Designing a nanobody against a HicB family protein

The target is a predicted nuclease of the RNase H fold, HicB family, from Lachnospira, possibly a single domain of it: MKSVDYYNDLPYKVRIIPNKTKDTFTVAYPELPEVISEGKTIEEALNKAKKAKYEWLSLAVKNGTKIVEPD

The starting nanobody, numbered sequentially rather than by an antibody scheme, is: QVKLEESGGGLVQAGGSLRLSCAASERTASDHNMAWFRQAPGAEREFVAVILPGGDITYYADSVKGRFTISRDNAKVTVYLQMNNLKREDTAVYFCAVSKLSFIVGKAVQYDYWGQGTQVTVSS

The two are predicted to dock like this:
Amino acid sequence: MKSVDYYNDLPYKVRIIPNKTKDTFTVAYPELPEVISEGKTIEEALNKAKKAKYEWLSLAVKNGTKIVEPD
Amino acid sequence: QVKLEESGGGLVQAGGSLRLSCAASERTASDHNMAWFRQAPGAEREFVAVILPGGDITYYADSVKGRFTISRDNAKVTVYLQMNNLKREDTAVYFCAVSKLSFIVGKAVQYDYWGQGTQVTVSS
């Protein structure tokens, strides 16, 4: 069984989307669709997304949920 | 430790509208996912909608898409549910919830704080 750290180190694609209306940024991982975060700066949104990614992966490993790996 | 208080429920005719509000006791709730769930008699709690802290990202159950809108006012630490074109199937106790998890969560077990609920009854 692969560990959380194994998955967390995989090169998942990252998408950064500006939100002009709110003057914020959204960071998403297309391959991990539940992991999506917002921040006032790209750095803030990315840090929130990395935290959310680790949390999601931790629960997925614990619960035996299928984790898509990046190409 | 976070107290949630729902309001705005009531009796409404089918096709009508209601707006639910949920105020949180702690400002830290504005940093978390906030959601609405509902529970009809004899059923389990059902996910309705979730909104992320920034207020831009929302997700809805298929049964309410296009009819319900979730929004939040972080200055008031309040989440709202605008319910339009109400149907008899929407009759339930509606619960506000907060999750400390940082990703999108749609299961009741993933939520840490719950309100006591507000009754919505849709009549013919």
């Amino acid at each position: 069984m692969k560990s959380v750290d194994y998955y967390n180190d995989l090169p998942y694609k990252v998408r950064i989307i500006p939100n002009k209306t709110k003057d914020t940024f959204t960071v998403a991982y297309p391959e991990l669709p539940e992991v999506i975060s917002e921040g006032k700066t790209i750095e803030e949104a990315l840090n929130k997304a990395k935290k959310a990614k680790y949390e999601w992966l931790s629960l997925a490993v614990k619960n035996g949920t299928k984790i898509v790996e990046p190409d | 430790q976070v107290k949630l208080e729902e309001s705005g429920g009531g009796l409404v005719q089918a096709g009508g509208s209601l707006r639910l509000s949920c105020a949180a006791s702690e400002r830290t709730a504005s940093d978390h996912n906030m959601a609405w769930f509902r529970q009809a008699p004899g059923a389990e709690r059902e996910f309705v909608a979730v909104i992320l802290p920034g207020g831009d990202i929302t997700y809805y159950a298929d049964s309410v898409k296009g009819r319900f809108t979730i929004s939040r006012d972080n200055a008031k630490v309040t989440v709202y549910l605008q319910m339009n074109n109400l149907k008899r199937e929407d009759t339930a106790v509606y619960f506000c919830a907060v999750s400390k998890l940082s990703f999108i969560v749609g299961k009741a077990v993933q939520y840490d704080y719950w309100g006591q609920g507000t009754q919505v009854t849709v009549s013919s």

Every structure and effect described here is a computed prediction, unconfirmed by experiment.

What does Gln110Phe, in the nanobody's CDR3 loop, do? Predicted binding is about the same, so the starting design remains the parent sequence, the best so far on which each mutant is built. The glutamine has no steady partner, while phenylalanine reaches the target's helical Leu59, and the binder's Ile57 picks up target Ser37. New contacts evidently need not bring a gain.

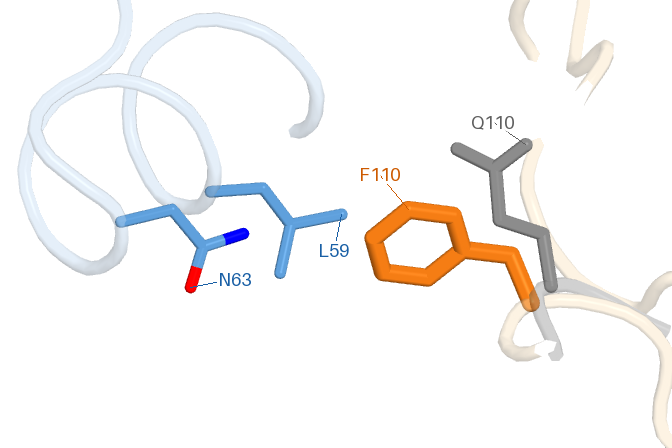
Gln110Phe beside target Leu59 and Asn63, with the old side chain gray, the new one orange and target residues blue. Throughout, dashed lines are the polar contacts of just the one model drawn; the discussion ignores those that don't recur across predictions.

How about Gly106Leu, in the same loop? It gives a predicted gain and is carried forward. Neither residue holds a steady contact with the target, although the binder's Ile57 again reaches target Ser37. The contacts leave the gain unexplained; replacing a flexible glycine may steady the loop.

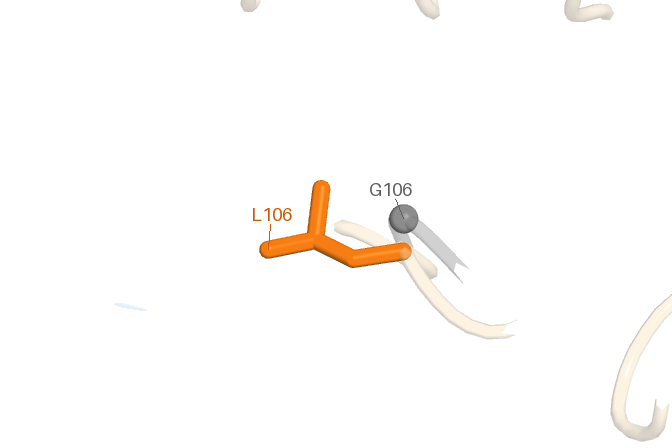
Gly106Leu, with no target residue near enough to draw.

Does lengthening an acid in CDR2, with Asp56Glu, matter? The modelled interface is essentially unchanged, and aspartate stays. Both acids form a salt bridge with target Lys22, and both lie near the like charge of target Glu38. Glutamate adds packing against Glu38 but gives up a hydrogen bond to target Asn19, and the backbones of binder Gly54 and Gly55 lose theirs to Glu38.

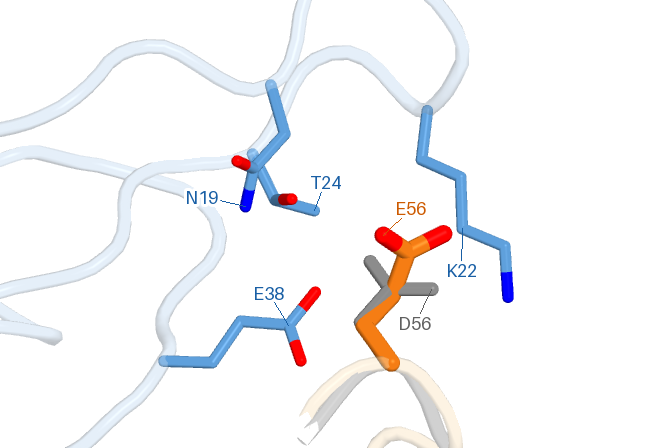
Asp56Glu with target Asn19, Lys22, Thr24 and Glu38.

What happens with Ile57Met + Leu101Tyr + Ile104Pro, spanning both loops? The predicted loss is large, and no reliable binding arrangement emerges. In the parent sequence, Ile57 rests on the target strand running from Ile36 to Glu38, Leu101 touches target Leu59, and Ile104 bonds backbone to backbone with target Glu34. Proline lacks the amide hydrogen such pairing often needs, but any of these mutations could be responsible.

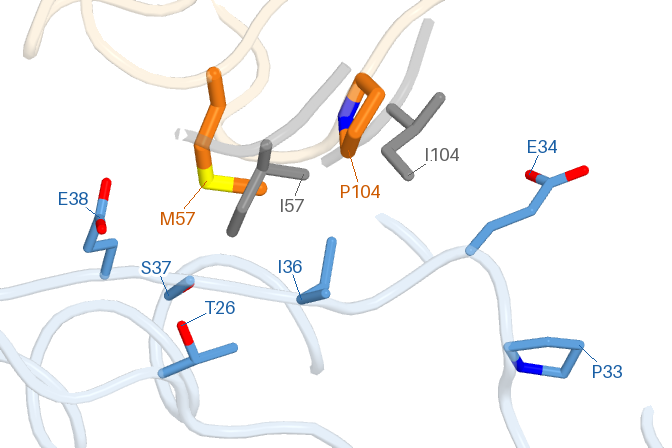
Ile57Met and Ile104Pro with target Thr26, Pro33, Glu34 and Ile36 to Glu38.

And Ile57Trp on its own? This mutant is predicted to bind more weakly, and the model cannot place it with confidence. Isoleucine lies against target Ile36, Ser37 and Glu38, a surface that probably suits a compact branched side chain better than a broad ring.

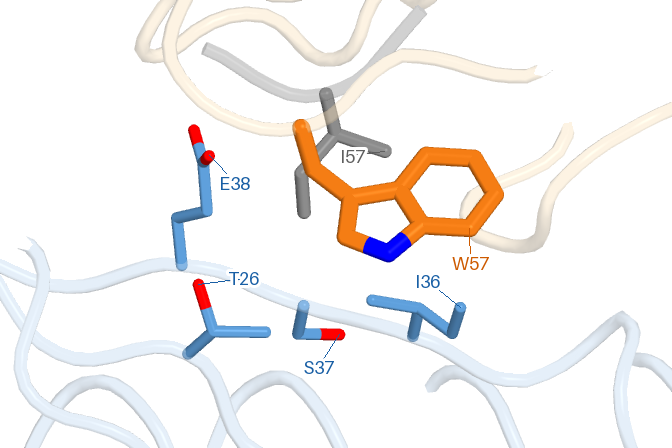
Ile57Trp with target Thr26, Ile36, Ser37 and Glu38.

What if a CDR2 charge is removed, with Asp56Ser? The modelled interface improves, and serine joins the parent sequence. The salt bridge to target Lys22 goes, as do the bonds from binder Gly54 and Gly55 to target Glu38, but serine hydrogen bonds to both Lys22 and Glu38. Aspartate and glutamate each put a negative charge beside Glu38, so relief of that repulsion is a likely reason.

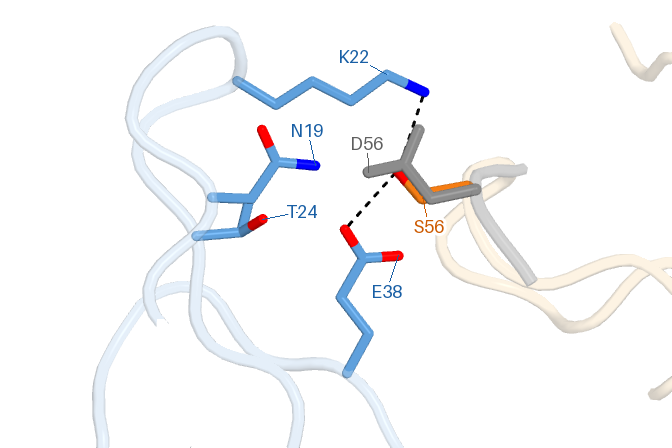
Asp56Ser with target Asn19, Lys22, Thr24 and Glu38.

How does Phe103His, a change of ring in CDR3, fare? It is predicted to diminish binding, so phenylalanine stays. That ring nestles among target Glu34, Glu55, Trp56 and Leu59. Histidine hydrogen bonds to Glu55 but no longer reaches Leu59, and the binder's Ser102 loses its side-chain bond to Glu55. The site seems to value nonpolar coverage above a new polar contact.

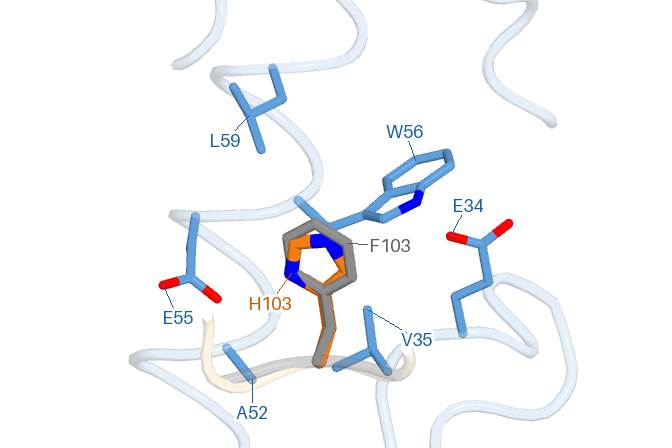
Phe103His with target Glu34, Val35, Ala52, Glu55, Trp56 and Leu59.

What comes of Leu52Gly + Leu101Arg + Val105Pro? Together they are predicted to boost binding, and all are kept. Arg101 preserves leucine's contact with target Leu59 and adds a salt bridge to Glu55. Gly52 gives up packing on target Ile36, and position 105 has no steady partner before or after. Elsewhere, binder Tyr59 gains a hydrogen bond to the backbone of target Pro33, while Ile104 stops packing against Glu34. The salt bridge is an appealing explanation, but the credit cannot be divided.

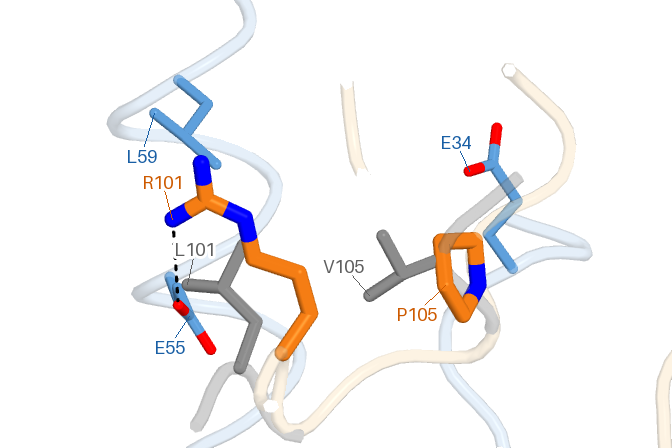
Leu101Arg and Val105Pro with target Glu34, Glu55 and Leu59.

What does Tyr59Phe, which removes a hydroxyl from CDR2, do? Predicted binding hardly moves, and tyrosine is retained. The hydrogen bond to target Pro33 disappears, the ring still lies on target Ile36, and binder Ile57 reaches target Thr26. That hydrogen bond appears dispensable.

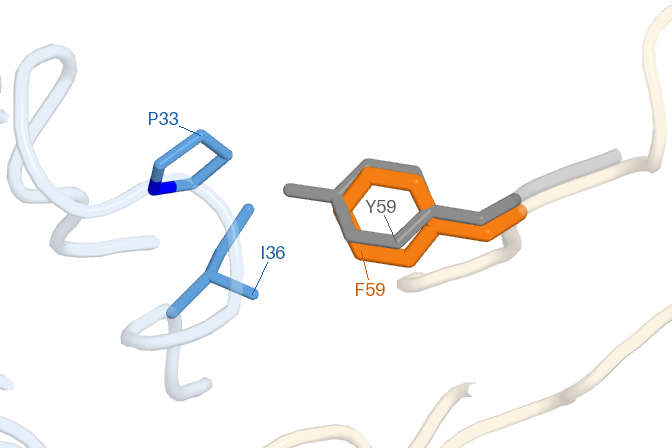
Tyr59Phe with target Pro33 and Ile36.

What about enlarging a stretch of CDR2 with Gly54Lys + Gly55Trp + Ser56Tyr? The modelled interface deteriorates sharply, leaving no trustworthy placement. In the parent sequence, the Gly54 backbone bonds to target Lys22, Gly55 only grazes Lys22 and Glu38, and Ser56 bonds to Glu38. This turn may have little room for bulk, though no single mutation can be blamed.

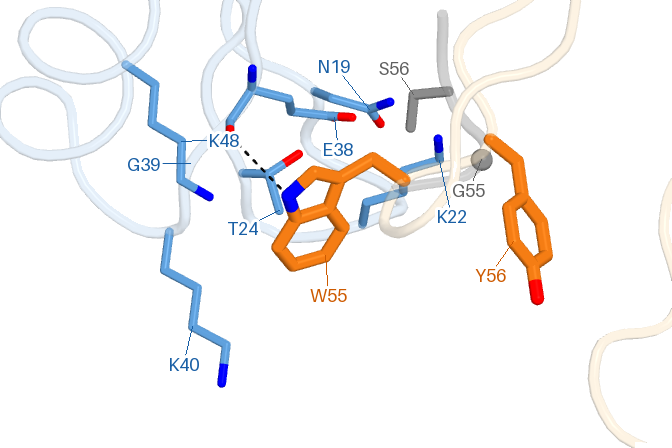
Gly55Trp and Ser56Tyr with nearby target residues, including Asn19, Lys22, Thr24 and Glu38.

What does an acid do in CDR3, with Phe103Glu? It causes a large predicted loss, and the model finds no dependable complex. The ring that covers target Trp56 and Leu59 is replaced by a negative charge, at a site flanked by Glu34 and Glu55. Lost packing and repulsion plausibly combine, which would explain why this fares worse than histidine.

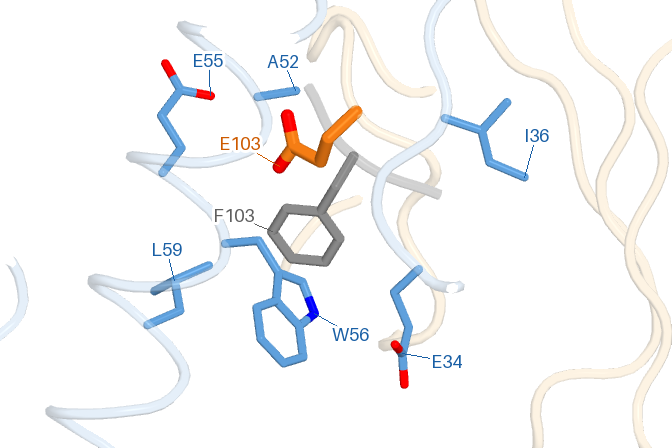
Phe103Glu with target Glu34, Ile36, Ala52, Glu55, Trp56 and Leu59.

And Ser102Arg, one position earlier? The mutant is predicted to bind more tightly and becomes the parent sequence. Serine touches target Ala52 and bonds to Glu55 through both side chain and backbone. Arginine keeps the backbone bond and lies along Lys51, Ala52 and Glu55 of the helix, while binder Ile57 gains target Thr26. The broader packing seems to outweigh the like charge of Lys51.

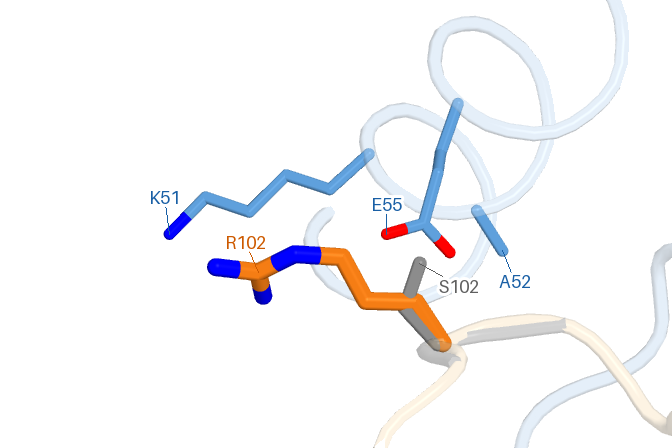
Ser102Arg with target Lys51, Ala52 and Glu55.

Does Arg102Lys make a difference? The prediction is much the same, so arginine remains. Lysine covers the same target residues and keeps the backbone bond to Glu55, without arginine's close approach to the charge of Lys51. Either long, basic side chain appears to serve.

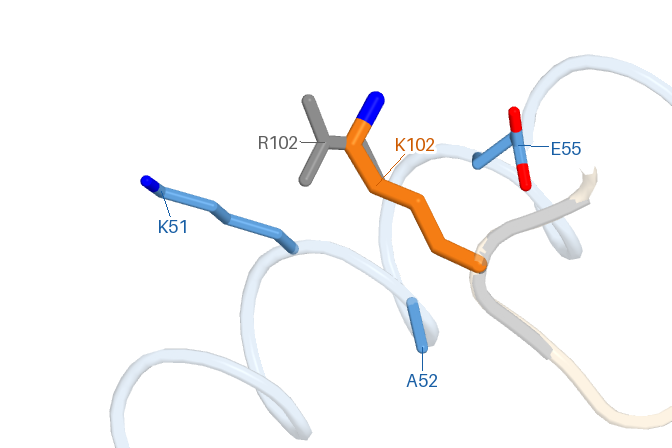
Arg102Lys with target Lys51, Ala52 and Glu55.

What follows from Gly54Glu + Phe103Ile + Ile104Val? Binding is predicted to be far weaker, and the docking becomes uncertain. These mutations alter the glycine bonded to target Lys22, remove the ring beside target Trp56, and shorten the side chain resting on target Ile36. Losing phenylalanine fits the earlier results at 103, but its share here is unknown.

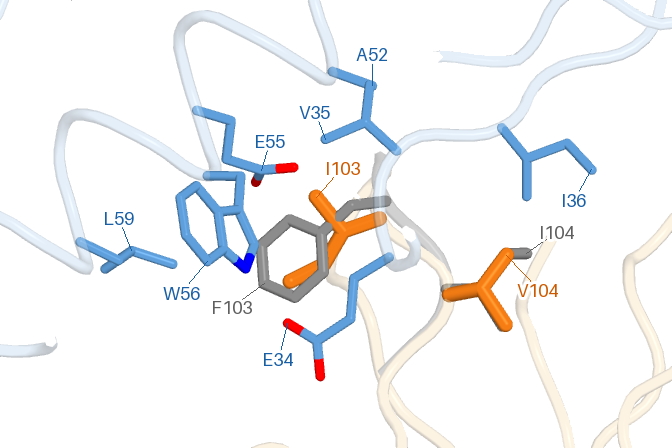
Phe103Ile and Ile104Val with target Glu34 to Ile36, Ala52, Glu55, Trp56 and Leu59.

How does Gly54Asn do alone? The result is a steep predicted loss. Asparagine keeps the backbone bond to target Lys22 and even adds a hydrogen bond and packing with Glu38. However, binder Ser56 loses a backbone bond to Glu38, and Ile57 leaves target Thr26. A side chain here may distort the turn at its neighbours' expense.

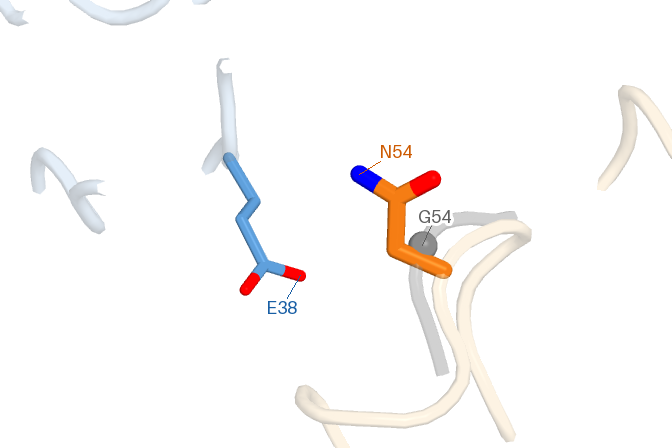
Gly54Asn with target Glu38.

What if a CDR3 charge is reversed, with Arg102Asp? The modelled interface deteriorates greatly. Aspartate forms a salt bridge with target Lys51 and retains the backbone bond to Glu55, but it stops packing against Glu55 and brings a like charge close to it. Since serine, arginine and lysine are all tolerated, repulsion from Glu55 probably outweighs attraction to Lys51.

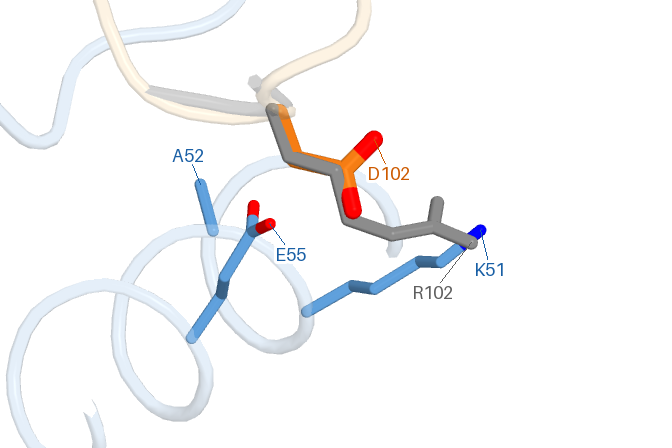
Arg102Asp with target Lys51, Ala52 and Glu55.

What does Gln110Phe do in the present parent sequence? This time there is a predicted gain, and it is kept. Glutamine only brushes target Glu34, whereas phenylalanine again settles on Leu59. Now binder Leu106 also gains a backbone hydrogen bond to Glu34, and the packing of binder Tyr59 shifts from target Pro33 to Ile36. The mutations adopted since its earlier test may let the loop take advantage of the ring.

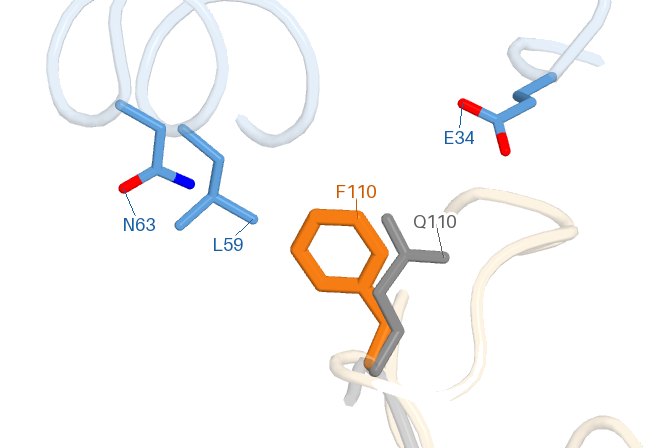
Gln110Phe with target Glu34, Leu59 and Asn63.

How about another ring in CDR3, with Arg101Trp? It is predicted to diminish binding, and arginine stays. Tryptophan touches target Glu55 and Leu59 but cannot form arginine's salt bridge. Binder Arg102 takes up a bridge to Glu55 instead, apparently without making up the difference. This suggests that the charge at 101 is useful in itself.

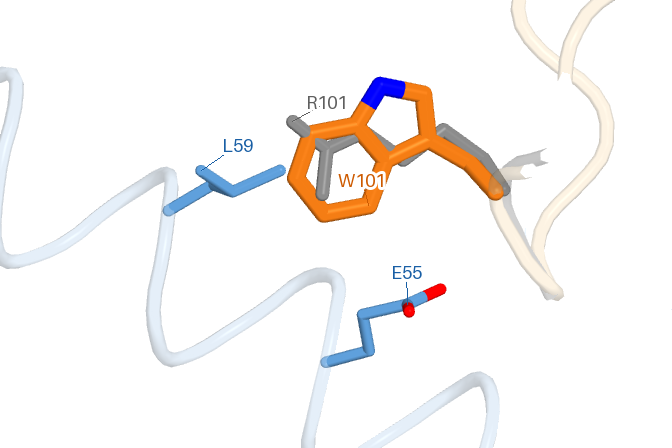
Arg101Trp with target Glu55 and Leu59.

What does Gly55Thr do to CDR2? The mutant is predicted to bind much more weakly and is set aside. Glycine scarcely meets the target, while threonine presses against Glu38; binder Gly54 then loses its bond to target Lys22, and Ile57 its contact with Thr26. As at 54, glycine probably permits a backbone shape that the neighbouring contacts depend on.

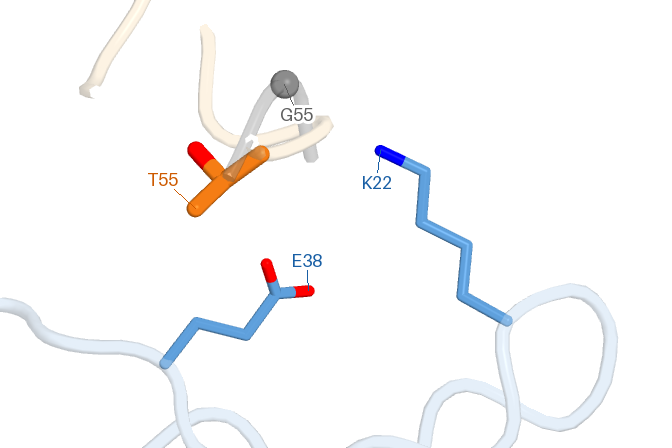
Gly55Thr with target Lys22 and Glu38.

The best design therefore carries Leu52Gly + Asp56Ser + Leu101Arg + Ser102Arg + Val105Pro + Gly106Leu + Gln110Phe. Its interface is confidently modelled, and it is predicted to bind far more tightly than the start: QVKLEESGGGLVQAGGSLRLSCAASERTASDHNMAWFRQAPGAEREFVAVIGPGGSITYYADSVKGRFTISRDNAKVTVYLQMNNLKREDTAVYFCAVSKRRFIPLKAVFYDYWGQGTQVTVSS

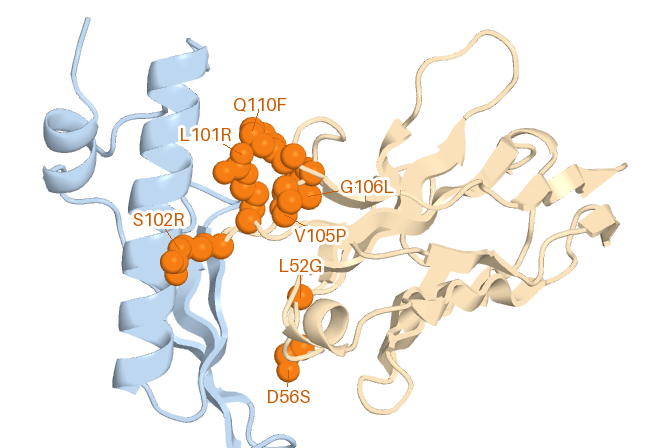
The final complex, with the target pale blue, the binder pale orange and side chains that differ from the start as orange spheres.

So what does this target want from a binder? Along its helix, the predictions favor CDR3 with phenylalanine at 103 against target Trp56 and Leu59, arginine at 101 bridging to Glu55, and a long basic side chain at 102. Phenylalanine at 110 adds cover over target Leu59, though it helps only in the later background. Binder Ile104 and Leu106 hold target Glu34 through backbone bonds in the final model, although Ile104 is never tested alone.

Along the target's strands, the predictions favor CDR2 with glycines at 54 and 55, a small neutral serine at 56 bonding to target Asn19 and Glu38, and a compact isoleucine at 57. Either tyrosine or phenylalanine at 59 serves against target Ile36. They disfavor acids at 56, 102 and 103, all close to target glutamates, along with histidine at 103, tryptophan at 57 or 101, and side chains added to the glycine turn, even ones that make new contacts.